# Mutating a minibinder against an Rrf2 family regulator

The starting design is an 85-residue helical minibinder that rests its first and third helices against an Rrf2 family transcriptional regulator from Planctomycetota. All structures and outcomes here come from computation, and none is measured.

Target: MKISRSTGYALVAVGYVAQHYRDGAVLASRVSKQYGIPLEYLLKILQQLVRANVLRSKRGPRGGFFLARPAEGITLLEIIEAVDGPLFSHLQLAEQTNNEPFSLKMEKVCRTATEKVRDIFSQAKLSEIMGE

Starting design: DAREEFKEEMLEILEELIKALDEAKEENENLDEDEYYEVKEELQDVADELREVDIDDPDEFFEVLIDFYFAAIEAIEFLIEIAED

In silico complex, binder last:
Amino acid sequence: MKISRSTGYALVAVGYVAQHYRDGAVLASRVSKQYGIPLEYLLKILQQLVRANVLRSKRGPRGGFFLARPAEGITLLEIIEAVDGPLFSHLQLAEQTNNEPFSLKMEKVCRTATEKVRDIFSQAKLSEIMGE
Amino acid sequence: DAREEFKEEMLEILEELIKALDEAKEENENLDEDEYYEVKEELQDVADELREVDIDDPDEFFEVLIDFYFAAIEAIEFLIEIAED
Repeated sequence: MKISRSTGYALVAVGYVAQHYRDGAVLASRVSKQYGIPLEYLLKILQQLVRANVLRSKRGPRGGFFLARPAEGITLLEIIEAVDGPLFSHLQLAEQTNNEPFSLKMEKVCRTATEKVRDIFSQAKLSEIMGE
Repeated sequence: DAREEFKEEMLEILEELIKALDEAKEENENLDEDEYYEVKEELQDVADELREVDIDDPDEFFEVLIDFYFAAIEAIEFLIEIAED
């Protein structure tokens, strides 16, 4: 499965919002200019993050985006999955291997590595990564 | 420090993935060698970035964490393709 550019953009967008939340709601245009993300594309990503309860939006002259929950309650895995769906849900193990010893060994290595990567991102709180 | 702990865990995963790639190359004659070298080089580059990152700079750390995500995913997907073959 192909890893989307949207995941990288989502991570940097949430990071930017977390860092500038104290100055009021963050305008999408600010994030777009900071990271060179086309605004129309960024707005679609931000909508996905709102649907996932990572961000909230507010309309009006003081509108923009802000964290929907405290940074201590948001994980990096949530941000990734808001854009790409469940991490590694596309793995097709066991049923598609030829059951040779090497194939089974690689399947186990892949499963172990996948679990470790998922564990890191599920435990990585936004506050712990972006805190100063 | 949480960032230091994340750094050490990421380095361990990168080393395990590099080891798995090397084992796959030795045991699989039909492995795509060009992709193997590209994937391995990226893992090594991210490991070097992690070793050099200023963990007290959250922006710098976050950028390296993103690089780790993409490098690890690409390596895992490559190994899955080998296992399916």

Binder helix 1 follows the target's C-terminal region, with F6 and I13 against hydrophobic side chains and E16 and E23 forming salt bridges to target K116 and K105. Helix 3 spans a largely nonpolar surface that includes target I3, L11, F88 and F121. Each trial mutates the running best, and mutated positions always belong to the binder.

## A20->L/E77->L/I82->F/A83->I

A20 grazes target M106 and V109, and E77 grazes the target's N-terminus. I82 lies on target F102, while A83 meets target M106 and hydrogen-bonds through its backbone to S103.

Predicted binding is essentially unchanged. All the new side chains find packing partners, with L20, F82 and I83 crowding around target M106. Binder I76 and I80 lose contact with target A113 and C110, however, so the added bulk may just trade some contacts for others.

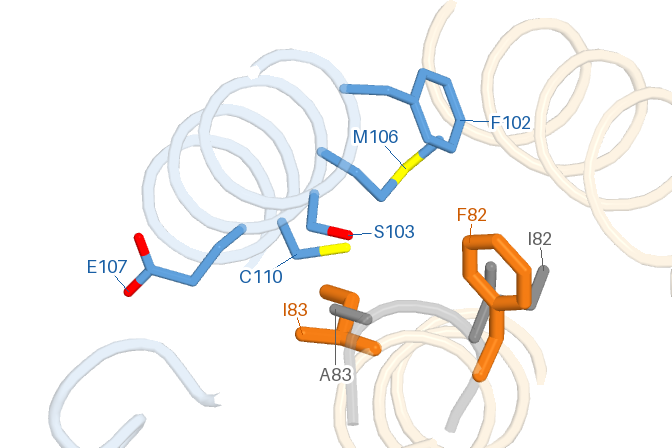
A83->I and I82->F near target F102, M106 and C110, with old side chains gray, new ones orange and target residues blue. Here and below, any dashes link polar atoms that lie close in one sampled model; the description keeps to bonds found in a majority of the models.

## E5->R/E84->H

E5 has no lasting contact with the target, and E84 only brushes target T97.

The pair comes out ahead in the prediction and becomes the running best. H84 packs against target Q92, while R5 just reaches Q123. Both mutations remove negative charge near acidic target residues (E128 at one end, E95 and E107 at the other), which may help, though their effects cannot be separated.

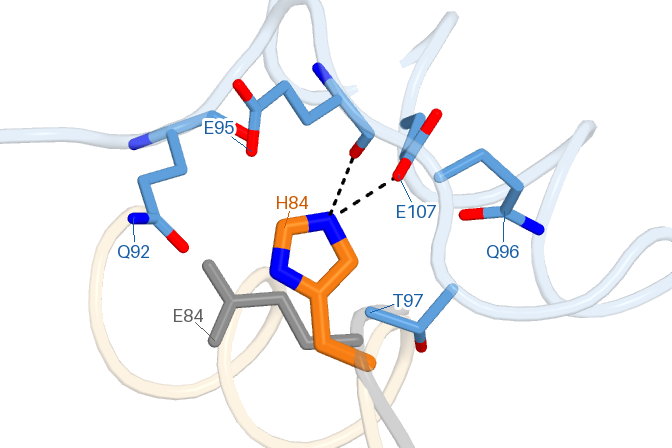
E84->H beside target Q92, E95, T97 and E107.

## E9->D/E12->V/F70->L/I73->L

In helix 1, E9 rests on target I120 and E12 skims K116. In helix 3, F70 covers target I3 and G8, and I73 sits against I3 and F88.

This set is predicted to diminish binding and is dropped. D9 keeps its partner and V12 has none. L70 no longer reaches target G8 and L73 lets go of I3, so thinner coverage of the target's N-terminal region is a plausible cause.

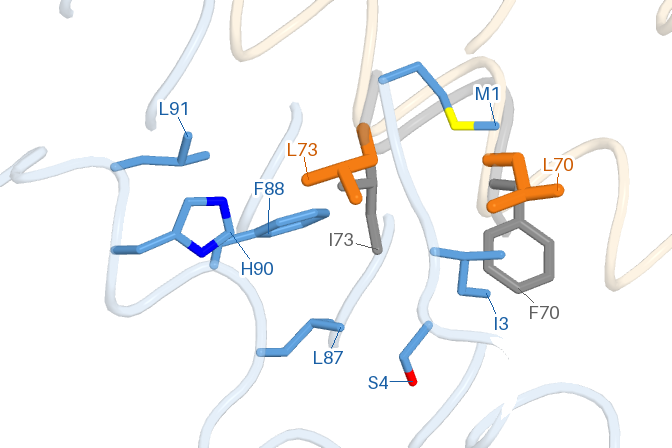
I73->L and F70->L near target I3, S4 and F88.

## F6->H/F68->R/E74->I/I76->N

F6 nestles among target I120, Q123, A124 and I129, and F68 against V117, I120 and F121. I76 meets target F88, C110 and A113, whereas E74 hardly reaches I3.

The variant falls far behind in the prediction and is discarded. No reliable bound arrangement emerges, so its contacts cannot be read. Placing polar or charged groups on a hydrophobic face probably costs desolvation energy with little in return, but no single mutation can be blamed.

## A2->I/I13->M/E27->T/E74->K
""

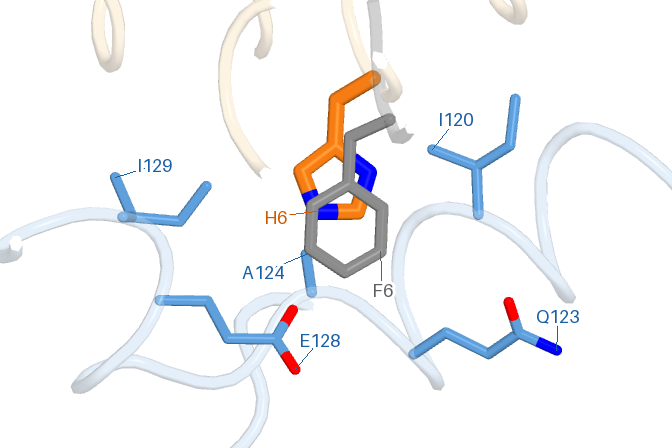
F6->H from the preceding trial, near target I120, Q123, A124 and I129.

In the next trial, A2->I/I13->M/E27->T/E74->K, the old contacts are A2 with target E128, I13 with K116 and V117, and E27 with F102. E74 is only marginally in touch with target I3.

Predicted binding diminishes sharply, and the set is rejected. I2 keeps its partner and M13 adds target A113, while T27 pulls back from F102 and K74 has no steady partner. Binder R3 also loses a hydrogen bond to the backbone of target I129. These modest shifts do not explain so large a drop.

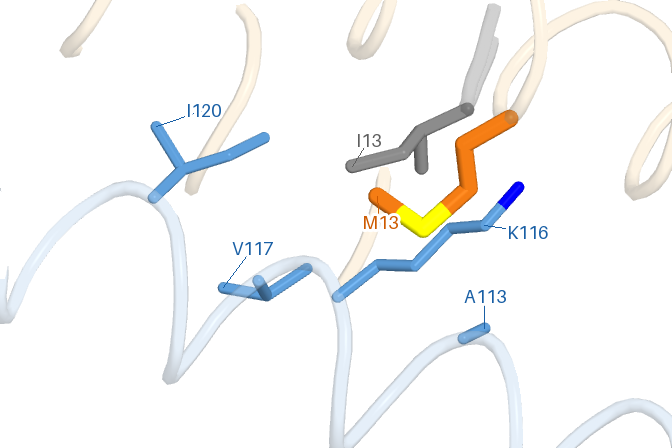
I13->M among target A113, K116, V117 and I120.

## E9->M/E12->W/L65->E/F70->N

E9 and E12 lie by target I120 and K116. L65 fits against target L76 and F121, and F70 against I3 and G8.

This variant comes out far behind in the prediction, leaving the running best in place. M9 and W12 both pack, but E65 and N70 barely hold on to the target, and binder E16 loses its salt bridge. A carboxylate in a hydrophobic site and the loss of an aromatic ring are the likeliest liabilities.

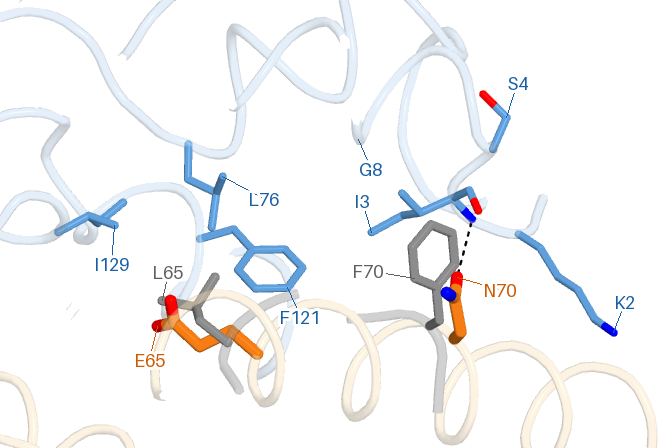
F70->N and L65->E with target I3, G8, L76 and F121.

## P58->G/I82->V

At opposite ends of helix 3, P58 leans on target M130 and I82 on F102.

The prediction shows no real change, so neither is kept. G58 makes only glancing contacts, V82 still meets target F102, and binder L65 picks up I129. These end positions appear to tolerate smaller residues.

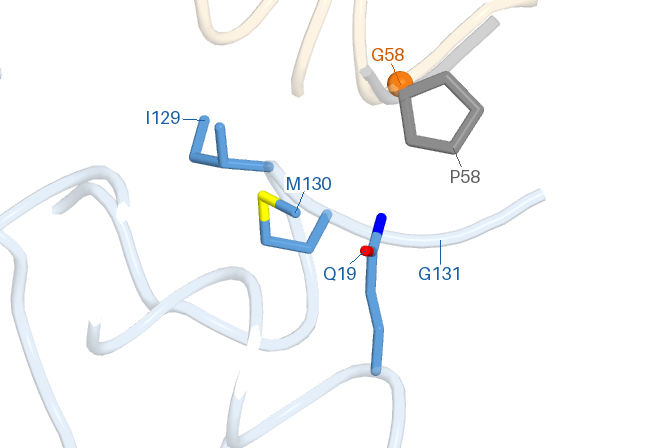
P58->G near target I129, M130 and G131.

## E63->M/F70->Y/I73->V/E74->N

E63 has no stable partner. F70 sits on target I3 and G8, I73 on I3 and F88, and E74 at the fringe of I3.

Together these are predicted to boost binding, and all are carried forward. M63 gains target V12. Y70 preserves the ring's packing and adds hydrogen bonds to the backbone of target S4 and G8. V73 retains both partners, and N74 stays peripheral. An aromatic at 70 and a beta-branched residue at 73 would fit the earlier results too, although neither is tested alone.

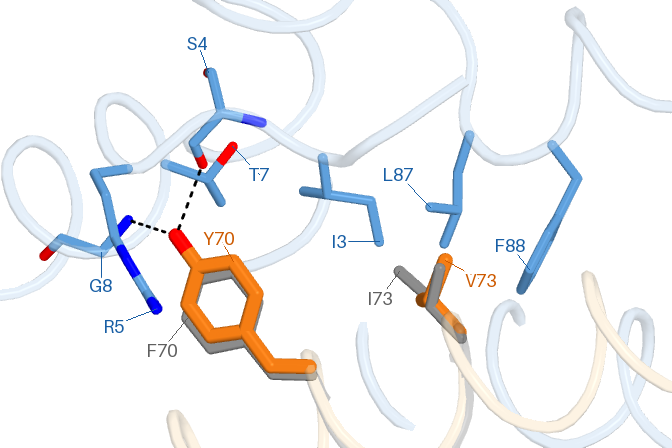
F70->Y and I73->V against target I3, S4, G8 and F88.

## P58->G

Here P58, still resting on target M130, is mutated by itself.

Predicted binding holds level, and proline stays. G58 only skims target I129 and M130, while binder D59 regains a hydrogen bond to Q19. The proline's packing seems dispensable, or easily made up nearby.

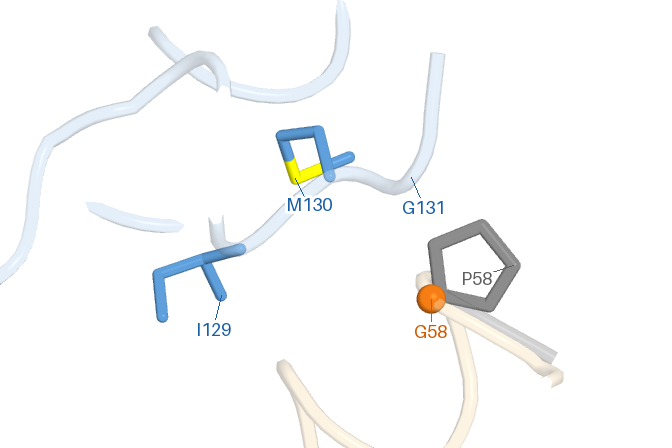
P58->G beside target I129 and M130.

## L17->V/E27->D/E77->K

L17 lightly touches target A113, E27 lies on F102, and E77 hydrogen-bonds to the backbone of M1.

The set comes out even in the prediction and is not adopted. V17 and D27 keep the same partners, and K77 retains a hydrogen bond to target M1 while also packing against it. Position 77 may be exposed enough to accept either charge.

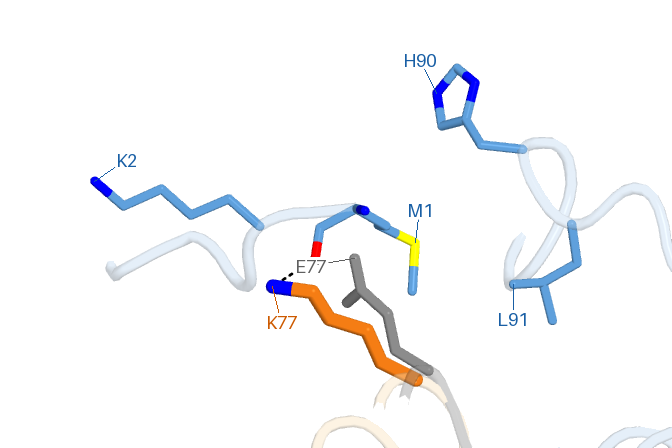
E77->K near target M1, K2 and L91.

## F62->L

F62 occupies a hydrophobic patch formed by target L11, L76, I129 and M130.

Leucine comes out ahead in the prediction and joins the running best. It keeps target L11 and M130 and gains V12, while binder I66 now reaches G8. The gain belongs to this mutation alone, and the smaller side chain may let helix 3 settle closer to the target's first helix.

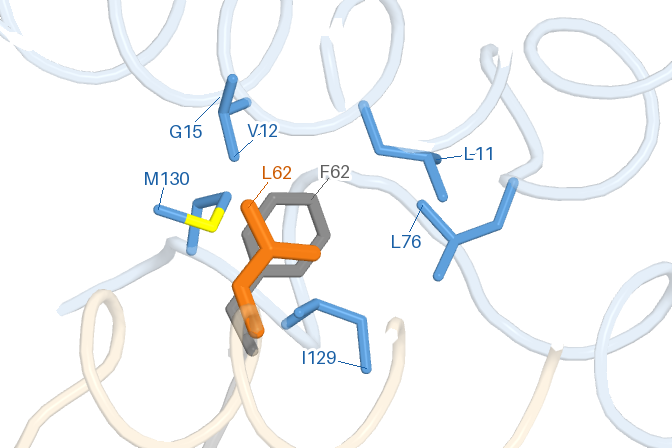
F62->L among target L11, V12, L76, I129 and M130.

## R3->F/L17->E/L79->F

R3 hydrogen-bonds to the backbone of target E128, I129 and G131. L17 grazes target A113, and L79 grazes M106 and C110.

The combination is predicted to diminish binding and is set aside. F3 packs against target E128 and I129 but cannot replace arginine's hydrogen bonds. E17 brings a charge near target A113, and F79 meets V109 and C110. The lost bonds or the new charge could outweigh the extra packing.

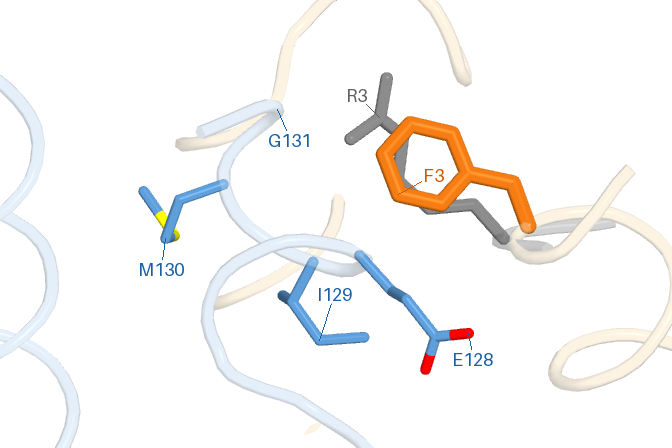
R3->F alongside target E128, I129 and G131.

## L79->M

L79 makes only light contact with target M106 and C110.

Methionine makes no appreciable difference to predicted binding, so leucine remains. M79 packs more firmly on target M106, which suggests that more contact here is not enough by itself.

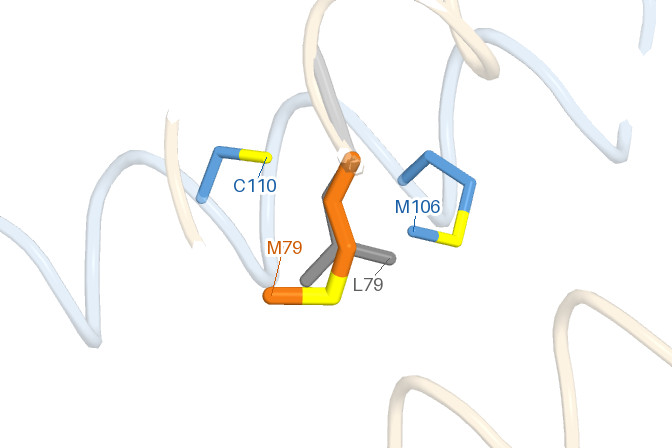
L79->M next to target M106 and C110.

## E12->L/A20->R

E12 brushes target K116, and A20 brushes M106 and V109.

The prediction puts this variant on a par with the running best, which stands. L12 finds no steady partner, and R20 lies against target V109. Both sites probably sit at the rim, where a charged group can stay in water.

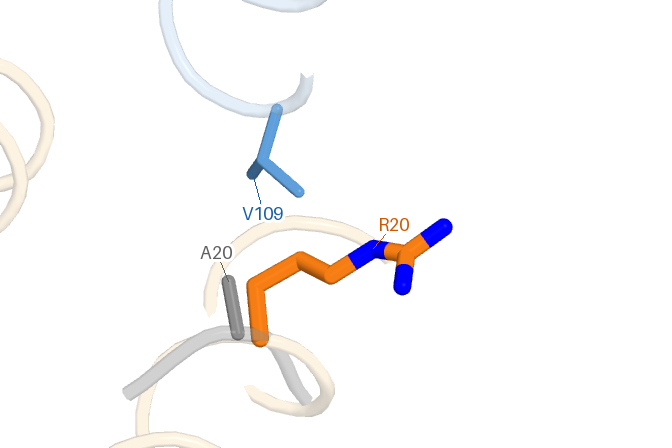
A20->R beside target V109.

## L50->A/D59->M/I80->L

L50, in helix 2, has no steady target contact. D59 hovers near target Q19, Y35 and M130, and binder I80 packs against target L91 and C110.

This trio is predicted to boost binding and becomes the running best. M59 spreads across target G15, Y16, Q19 and Y35, L80 exchanges L91 for L93, and A50 remains off the interface. A flexible nonpolar chain plausibly suits the tyrosine-lined patch better than a short acid, though the credit cannot be assigned.

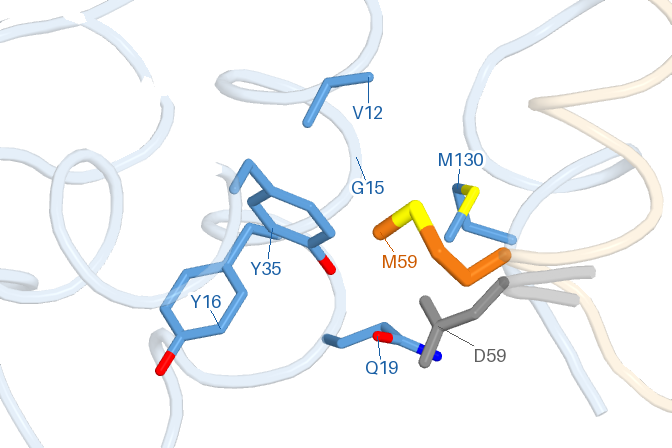
D59->M against target G15, Y16, Q19 and Y35.

## A20->T

A20 sits just within reach of target M106 and V109.

Threonine leaves predicted binding about where it was and is not retained. It packs on both residues, but as with the leucine and arginine variants, filling this space brings no evident benefit.

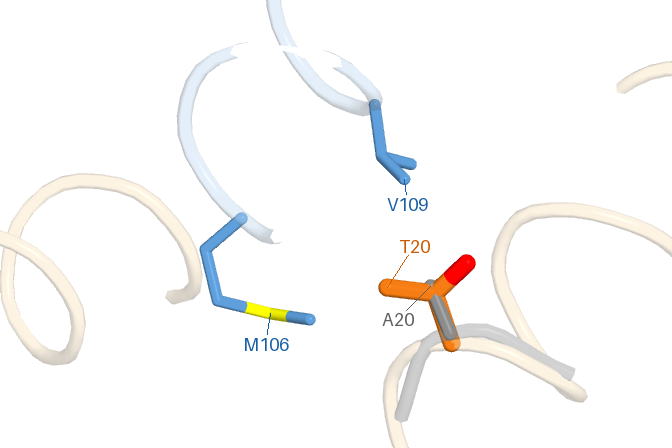
A20->T by target M106 and V109.

## N28->A/D57->N/I82->V

Loop residue N28 and helical I82 both touch target F102, while D57 has no regular partner.

The result is a tie in the prediction, and the running best stays. A28 and V82 still meet target F102, and N57 remains free. Small side chains seem sufficient to flank this ring.

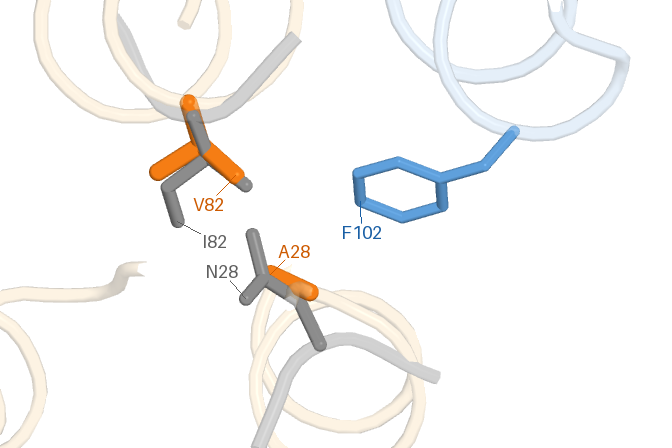
N28->A and I82->V around target F102.

## N28->A/L65->M

N28 borders target F102, and L65 packs against F121 and I129.

Predicted binding again barely moves, and the pair is left out. A28 keeps its contact, and M65 adds target L76 to leucine's partners. Set beside the glutamate variant, this suggests that hydrophobicity matters more than exact shape at 65.

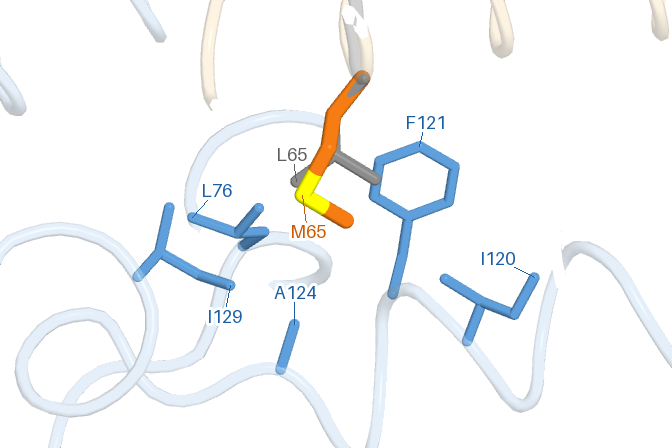
L65->M among target L76, F121 and I129.

## E9->L/I13->L

E9 rests on target I120, and I13 on K116, V117 and I120.

The two leucines come out neither ahead nor behind in the prediction and are not kept. L9 stays on target I120, while L13 shifts from I120 toward A113. The similar hydrophobic coverage may account for the similar result.

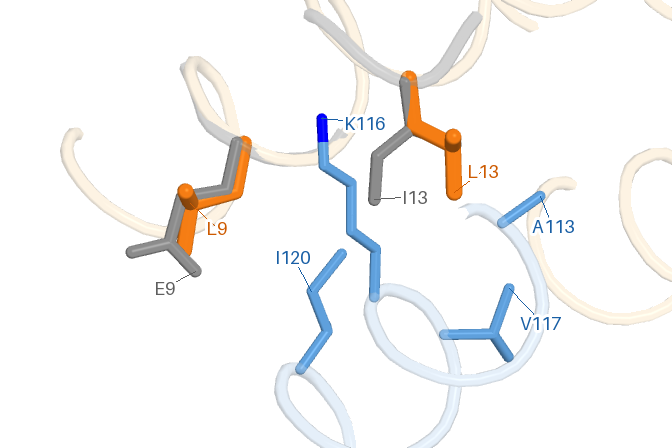
I13->L and E9->L along target A113, K116, V117 and I120.

## The resulting design

The best design overall carries E5->R/L50->A/D59->M/F62->L/E63->M/F70->Y/I73->V/E74->N/I80->L/E84->H. It comes out far ahead of the start in the prediction, with a confidently modelled interface.

Final design: DARERFKEEMLEILEELIKALDEAKEENENLDEDEYYEVKEELQDVADEAREVDIDDPMEFLMVLIDFYYAAVNAIEFLLEIAHD

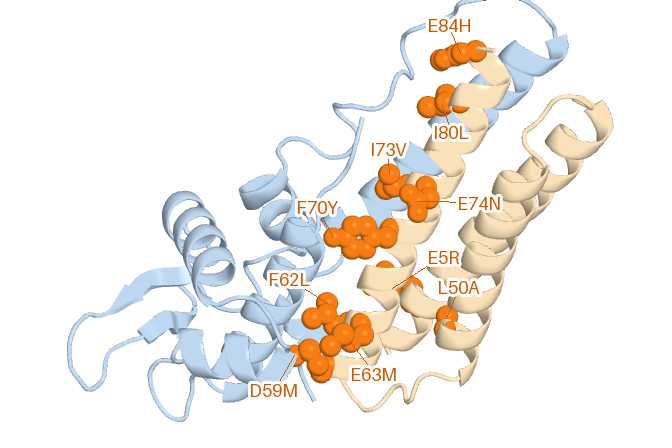
The whole final complex, with the target pale blue, the binder pale orange and side chains that differ from the start as orange spheres.

## What this target wants from a binder

The predictions favor a continuous hydrophobic face. Binder F6, I13, L65 and F68 cover target V117, I120, F121 and I129, Y69 lies against I3 and F121, and V73, I76 and L80 extend the face over F88 and C110. Along the target's first helix, leucine is preferred to phenylalanine at binder position 62, the only gain traced to a single mutation. Methionines at 59 and 63 and a tyrosine at 70 that packs and hydrogen-bonds all belong to favored combinations.

Polar contacts frame that face: binder R3 bonds to the target's C-terminal backbone, E16 and E23 pair with target lysines, and H84 meets target Q92 and E95.

The predictions argue against sets that put polar or charged residues at binder positions 6, 65, 68 or 76, remove the ring at 70, or replace R3. Extra packing at 20 or 79 brings no predicted gain, and positions 28, 58 and 82 tolerate smaller side chains.